# Tuning a nanobody against peptidyl-tRNA hydrolase

The target was peptidyl-tRNA hydrolase from *Oppiella nova*: MTKNLVQYIVVRGDLKWPTGALIGNACHASVAAIVKHMSTDPETQEYVSQLDSMTKVVLKADSADILQDVCHRLDQNSVKYYLWREQPEDIITCVATTPKPRDLLKPLLSHLKLFK

The starting binder was a 126-residue nanobody: EVQLVESGGGLVQPGGSLRLSCAASGRTSSIQAEAWFRQAPGQEREFVAGIVLLTGSTLYADSVRGRFTNSRDNSKNTLYLQMNSLRAEDTAVYYCAADEQGSLADLRDIGNYAYWGQGTLVTVSS

Folding the sequences together gives this model.
Amino acid sequence: MTKNLVQYIVVRGDLKWPTGALIGNACHASVAAIVKHMSTDPETQEYVSQLDSMTKVVLKADSADILQDVCHRLDQNSVKYYLWREQPEDIITCVATTPKPRDLLKPLLSHLKLFK
Amino acid sequence: EVQLVESGGGLVQPGGSLRLSCAASGRTSSIQAEAWFRQAPGQEREFVAGIVLLTGSTLYADSVRGRFTNSRDNSKNTLYLQMNSLRAEDTAVYYCAADEQGSLADLRDIGNYAYWGQGTLVTVSS
Repeated sequence: MTKNLVQYIVVRGDLKWPTGALIGNACHASVAAIVKHMSTDPETQEYVSQLDSMTKVVLKADSADILQDVCHRLDQNSVKYYLWREQPEDIITCVATTPKPRDLLKPLLSHLKLFK
Repeated sequence: EVQLVESGGGLVQPGGSLRLSCAASGRTSSIQAEAWFRQAPGQEREFVAGIVLLTGSTLYADSVRGRFTNSRDNSKNTLYLQMNSLRAEDTAVYYCAADEQGSLADLRDIGNYAYWGQGTLVTVSS
């Protein structure tokens, strides 16, 4: 396989939440993006067929508006995603793409920094 | 716990216009995607038009682009489909659909939608 499939996850960095809660929300979005698209998306199927190489990139969004802009950029480029809305707060917290070649996703999201 | 009710179907001559409405009730704040599908006799249900509520992005089937306009009145939780320049091939039962998720690329996928209306019949005939 010559494809470098990667899942990008963009997580709100402006919330005053414990690190574990942010990590949990990222996991929610990641799993939901895979499960929602597993039956119909060949790249998602390929990604999960190689359990030892499910590469992820985690980026930071400093506001809900930035996260919304990410969704808009993904929409403009026909990239499927799952937008996680956390309850009971009823706020968007993160978005996970379906797995795509790194060369497709990186240019769309390179304006955001890694979540450190 | 979201209910969708379509209205506005009827008989119209070729070249005419019709506006369909889809009123949503229940937990409407959770809706992220809305769409129209249609089903002609003996055919599978097919995508017509959709909207991603968070971003406002819209998508149209090629067969209706330029003739149909999807719009939404957020204060009434109502989705509209303005259908102009109607043709015999537009004859179908039109269904409203909604889901709590959906990117723009998901809109045409009939499996994306958890909530469906009962349908409203549009007949284009002289």

The site combined helical target residues (Lys36, His37, Gln68, Cys71, His72 and Asp75), a loop from Ser78 to Lys80, and strand residues including Tyr81, Tyr82 and Leu83. The nanobody met it mainly through its CDR2 and CDR3 loops. Numbering is sequential along each chain and follows no antibody scheme.

All structures and effects on binding were computed predictions, and none was measured.

## 1. p.Val52Asn

The binder's Val52, in CDR2, only grazed the target's Asp75 and Tyr81. With asparagine there, predicted binding deteriorated sharply relative to the starting design.

The variant could not be placed reliably on the target. Such faint contacts hardly explain the loss, though valine may have helped shape the loop.

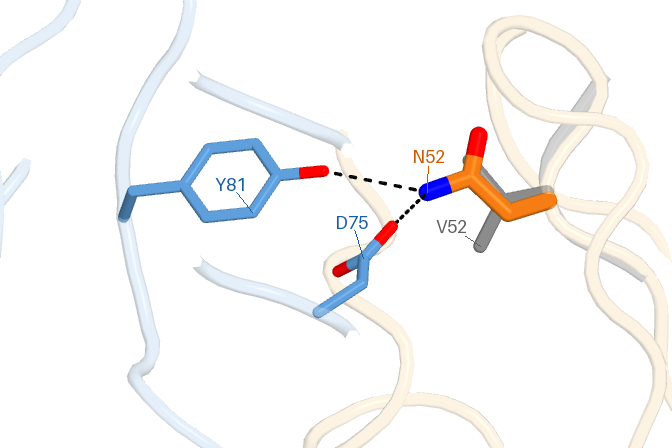
Close-up of p.Val52Asn, with the old side chain gray, the new one orange, and the target's Asp75 and Tyr81 blue. These views use one predicted model apiece and draw its polar contacts as dashes; some don't hold up in repeat predictions, and the text doesn't count them.

## 2. p.Leu104Tyr

Leu104, in CDR3, rested against the target's Asp75 and hydrogen-bonded to it through the backbone. The tyrosine form was predicted to grip far less tightly than the starting design.

No dependable binding mode emerged. Perhaps the larger ring was hard to accommodate in the loop as it stood.

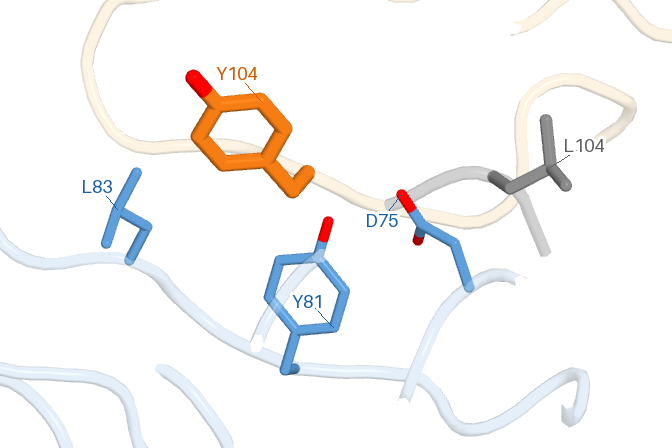
The p.Leu104Tyr variant laid onto the earlier design's pose, with the target's Asp75, Tyr81 and Leu83.

## 3. p.Thr55Arg

Thr55, in CDR2, lay against the target's Cys71 and His72 and hydrogen-bonded to Asp75. The predicted outcome of an arginine there was a large loss of affinity, so the starting design stayed.

The modelled complex was too uncertain to read. A long side chain probably could not reproduce threonine's close fit against the helix, even with an acidic partner nearby.

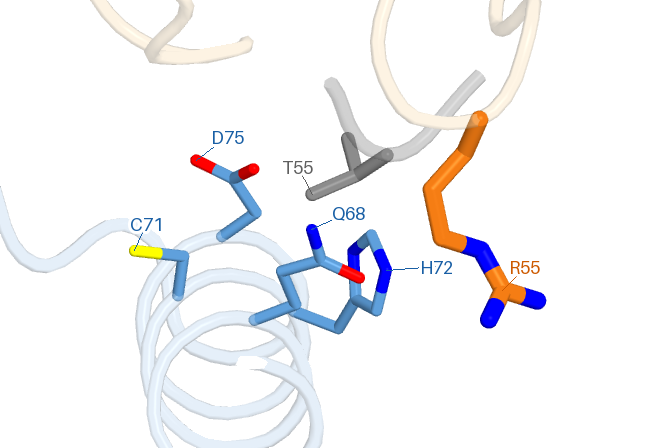
The p.Thr55Arg mutation beside the target's Gln68, Cys71, His72 and Asp75.

## 4. p.Leu54Ile

Leu54, in CDR2, touched the target's Gln68 and Cys71, with a backbone hydrogen bond to Gln68. Isoleucine seemed to help predicted binding, and this variant became the best design so far.

Ile54 kept both interactions with Gln68 and traded Cys71 for Leu83. Branching closer to the backbone may have brought it against that hydrophobic strand residue.

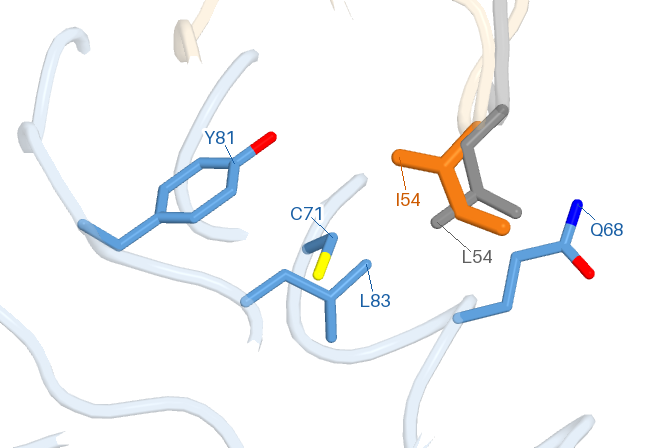
The p.Leu54Ile mutation with the target's Gln68, Cys71, Tyr81 and Leu83.

## 5. p.Leu104Tyr + p.Asp106Glu

In CDR3, Leu104 contacted the target's Asp75, while Asp106 hydrogen-bonded to His37 and lay against Lys80 in a salt bridge. Relative to the best design so far, the double mutant was expected to bind better, and both mutations were carried forward.

Tyr104 preserved leucine's contacts. Glu106 still touched His37 and Lys80 but formed its salt bridge with Lys36, plausibly thanks to its extra reach. The binder's Thr55 and Ser57 settled against Asp75, with Ser57 adding a hydrogen bond. Meanwhile, its Asp99 lost a salt bridge to Lys36, Asn112 lost a backbone hydrogen bond to that lysine, and Ser103 left Lys80.

Tyrosine had hurt on its own, so its effect apparently depended on Glu106, Ile54 or both. Neither new mutation could be credited alone.

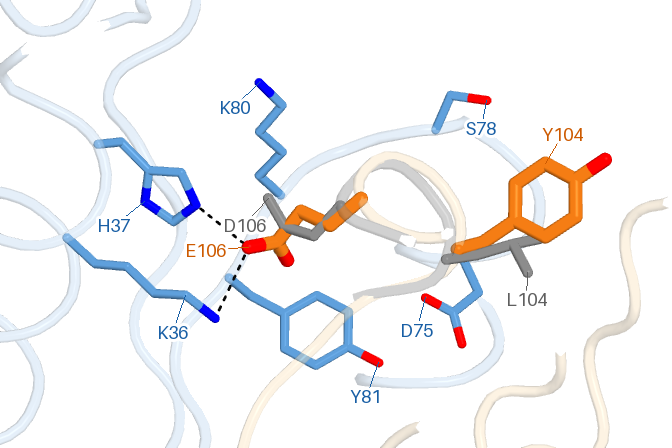
The p.Leu104Tyr + p.Asp106Glu pair with the target's Lys36, His37, Asp75 and Lys80.

## 6. p.Ala105Gln

Ala105, in CDR3, sat against Ser78 and Lys80 in the target's loop. The takeaway for glutamine was that computed binding deteriorated greatly, and the mutation was dropped.

No convincing complex formed, suggesting that a spot suited to a methyl group had little room for more.

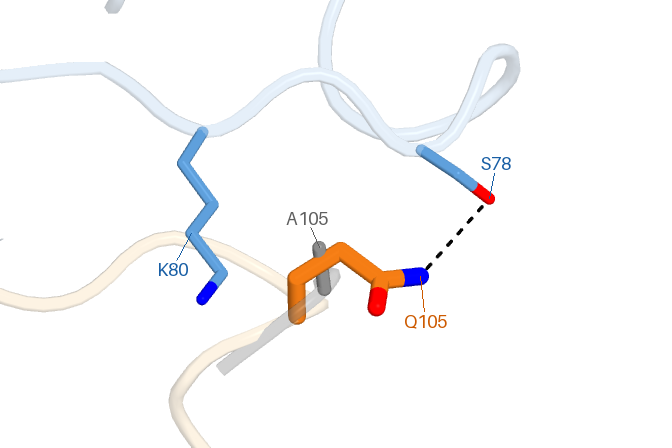
The p.Ala105Gln mutation next to the target's Ser78 and Lys80.

## 7. p.Thr55Val + p.Ala105Val

The binder's Thr55 touched Cys71 and His72 and hydrogen-bonded to Asp75, while its Ala105 met Ser78 and Lys80. With valine at both positions, predicted binding fell far below the best design so far.

The binder's placement became uncertain. Valine lacks threonine's hydroxyl and is bulkier than alanine, so either change could have been responsible.

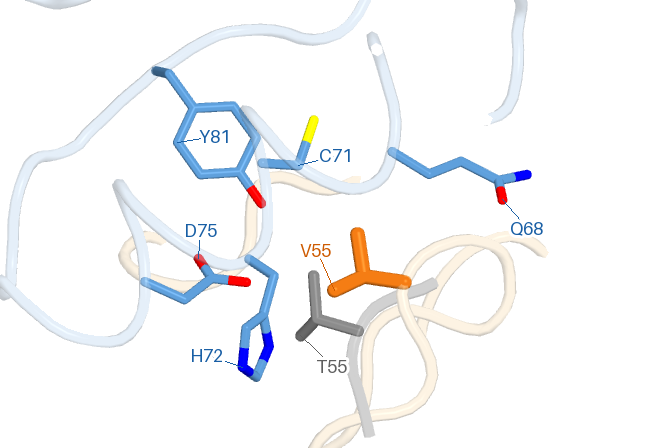
The p.Thr55Val mutation with the target's Gln68, Cys71, His72, Asp75 and Tyr81.

## 8. p.Gly102Trp

Gly102, in CDR3, only brushed the target's Lys36 and Tyr81. The tryptophan form was modelled as gripping much less tightly and was set aside.

There were no trustworthy contacts to inspect. The loop may have needed glycine's flexibility, or lacked space for so large a ring system.

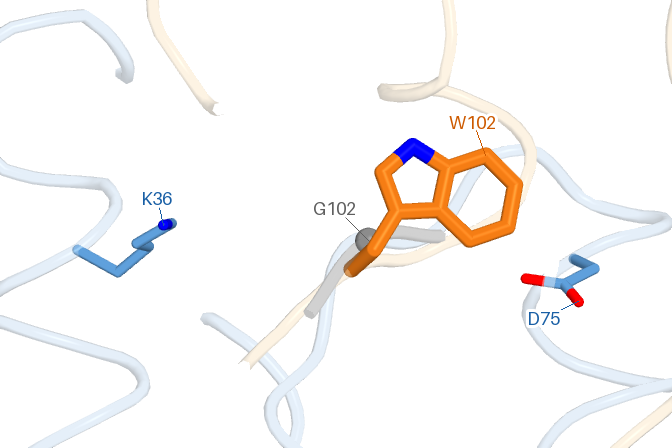
The p.Gly102Trp mutation near the target's Lys36 and Asp75.

## 9. p.Ala33Thr + p.Asn112Gln

Ala33, in CDR1, had no consistent contact with the target, and Asn112, in CDR3, hydrogen-bonded to Lys36. The predicted outcome was a gain of affinity, and both mutations were kept.

Thr33 likewise found no lasting partner, and Gln112 retained the bond to Lys36. The contacts therefore did not explain the gain or show which mutation supplied it.

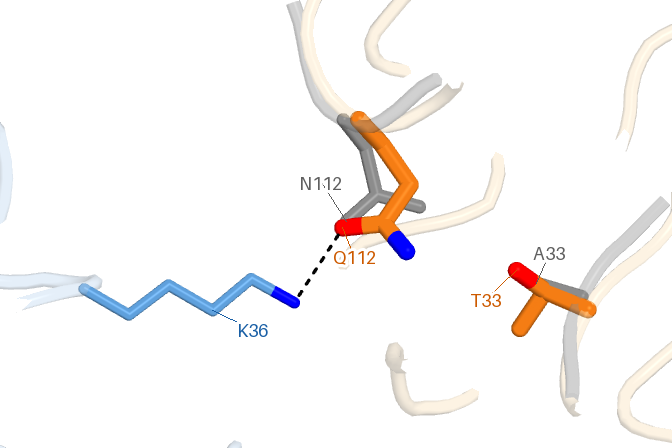
The p.Ala33Thr + p.Asn112Gln pair with the target's Lys36.

## 10. p.Gln101Ser

Gln101, in CDR3, leaned on the target's Tyr82 and hydrogen-bonded to the backbone of Leu83. Serine appeared to help computed binding and joined the best design so far.

Ser101 stayed against Tyr82 but hydrogen-bonded to Lys36 instead. Its short hydroxyl side chain may have suited that lysine while having less freedom to lose on binding.

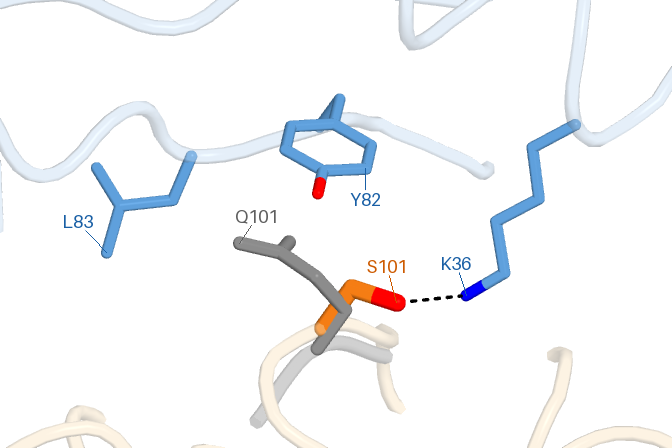
The p.Gln101Ser mutation with the target's Lys36, Tyr82 and Leu83.

## 11. p.Ile54Tyr

The binder's Ile54 touched Gln68 and Leu83, with a backbone hydrogen bond to Gln68. The tyrosine variant was expected to bind about as well as the best design so far, so isoleucine stayed.

Tyr54 kept those contacts, reached Cys71 and Ile92, and added a hydrogen bond to Gln68's backbone. Elsewhere, the binder's Ser29 lost its hydrogen bond to Asp90, which may have offset the gains.

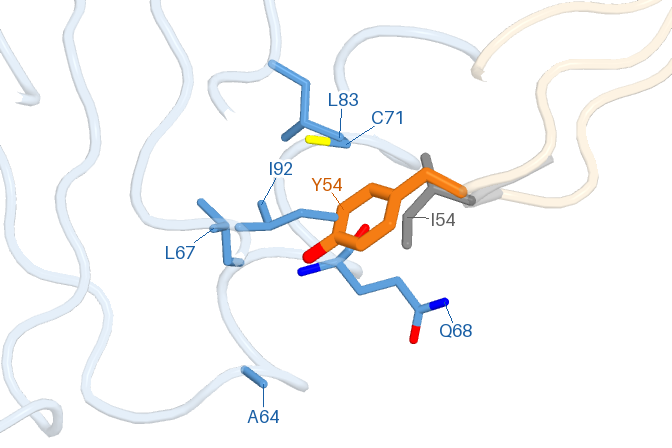
The p.Ile54Tyr mutation among the target's Gln68, Cys71, Leu83 and Ile92.

## 12. p.Ser30Pro

Ser30, in CDR1, made only glancing contact with the target's Arg85. The takeaway for proline was that predicted binding held roughly steady, and it was not adopted.

Pro30 skimmed Arg85 and Gln87, so this peripheral position probably contributed little either way.

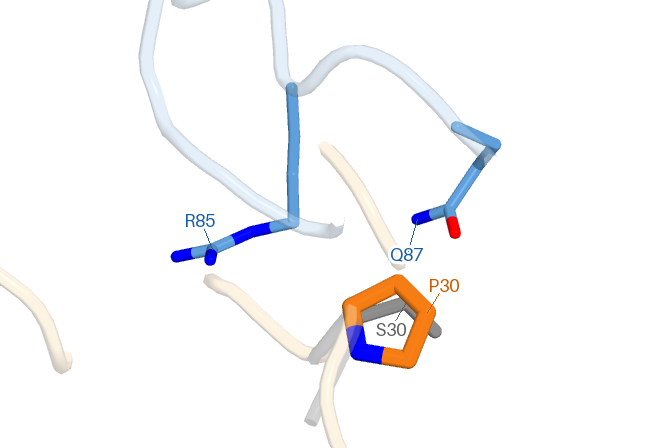
The p.Ser30Pro mutation near the target's Arg85 and Gln87.

## 13. p.Ser29Trp + p.Ala105Trp

Ser29, in CDR1, hydrogen-bonded to the target's Asp90, and Ala105, in CDR3, nestled against Ser78 and Lys80. With two tryptophans, modelled binding deteriorated severely relative to the best design so far.

No reliable arrangement was found. Crowding at binder position 105 would fit the earlier variants, but losing the serine's bond could also have mattered.

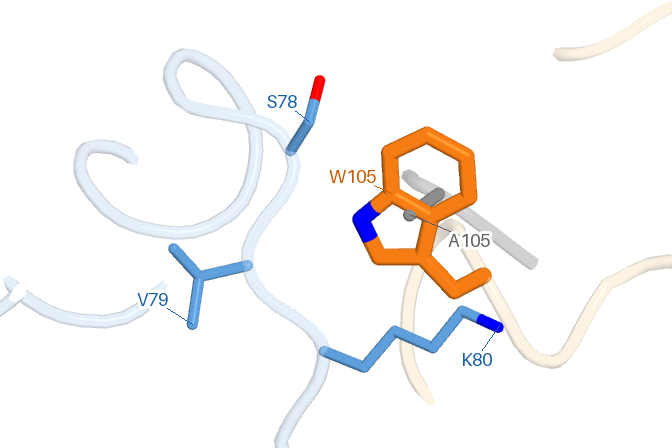
The p.Ala105Trp mutation with the target's Ser78, Val79 and Lys80.

## 14. p.Thr55Arg + p.Ser103Thr

The binder's Thr55 engaged Cys71, His72 and Asp75, while Ser103, in CDR3, rested on the target's Tyr81. This form was predicted to grip far less tightly and was discarded.

Its position on the target was unresolved. Arginine had already been damaging alone, making it the likelier cause and leaving the effect of Thr103 unknown.

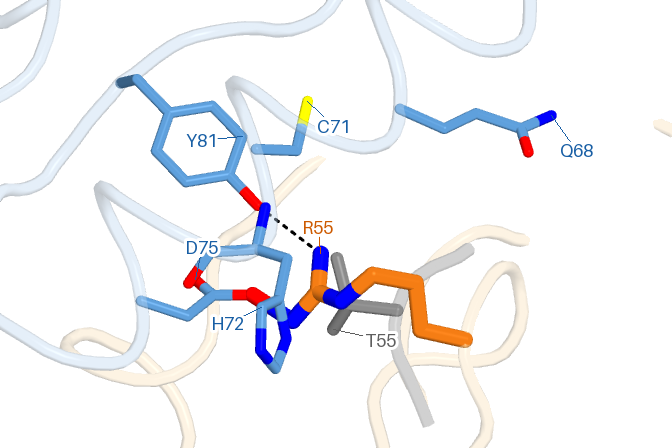
The p.Thr55Arg mutation with the target's Gln68, Cys71, His72, Asp75 and Tyr81.

## 15. p.Thr55Ile

Isoleucine replaced the binder's Thr55, which touched Cys71, His72 and Asp75 and hydrogen-bonded to the last. The predicted outcome was a loss of affinity, so threonine remained.

Ile55 touched Gln68, Cys71 and His72 but no longer Asp75. Its neighbor Ile54 gained Ile92 while losing Leu83 and the backbone bond to Gln68. A larger side chain without a hydroxyl probably both broke the link to Asp75 and nudged the loop.

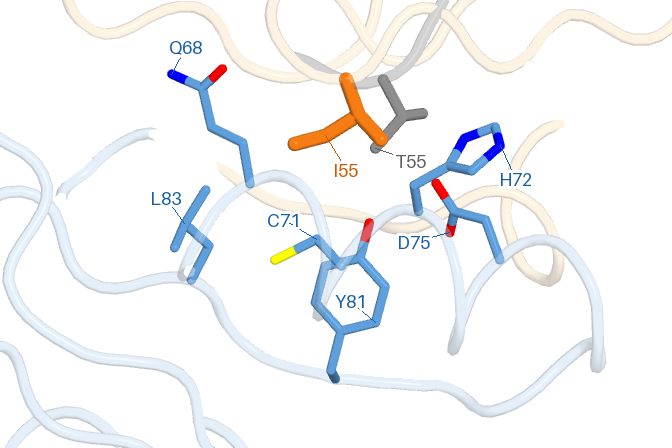
The p.Thr55Ile mutation with the target's Gln68, Cys71, His72, Asp75 and Leu83.

## The final design and what the target wants

The best design overall came from variant 10: EVQLVESGGGLVQPGGSLRLSCAASGRTSSIQTEAWFRQAPGQEREFVAGIVLITGSTLYADSVRGRFTNSRDNSKNTLYLQMNSLRAEDTAVYYCAADESGSYAELRDIGQYAYWGQGTLVTVSS

It carried p.Ala33Thr + p.Leu54Ile + p.Gln101Ser + p.Leu104Tyr + p.Asp106Glu + p.Asn112Gln. It was predicted to bind far better than the start, with a confidently modelled interface.

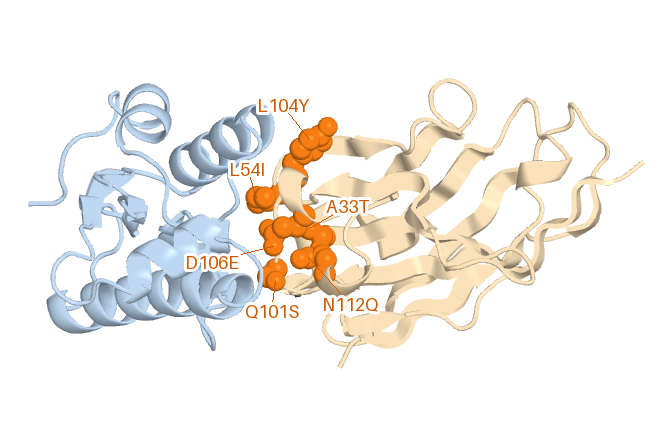
The whole final complex, with the target pale blue, the binder pale orange, and side chains that differ from the start as orange spheres.

The predictions favored two polar anchors. The target's Asp75 took hydrogen bonds from the binder's Thr55, Ser57 and Tyr104 backbone. The target's Lys36 paired with Ser101, Gln112 and the long acidic side chain of Glu106, which also bonded to His37. Around these, the predictions favored a hydrophobic side chain at binder position 54 that reached Leu83, with isoleucine and tyrosine about equal, and a small alanine at 105 against the target's loop.

They argued against arginine or isoleucine in place of Thr55, bulk at binder positions 102 and 105, and asparagine at 52, even though Val52 and Gly102 made little contact. Tyr104 was favored only in the company of Ile54 and Glu106, so the predictions supported keeping those three together.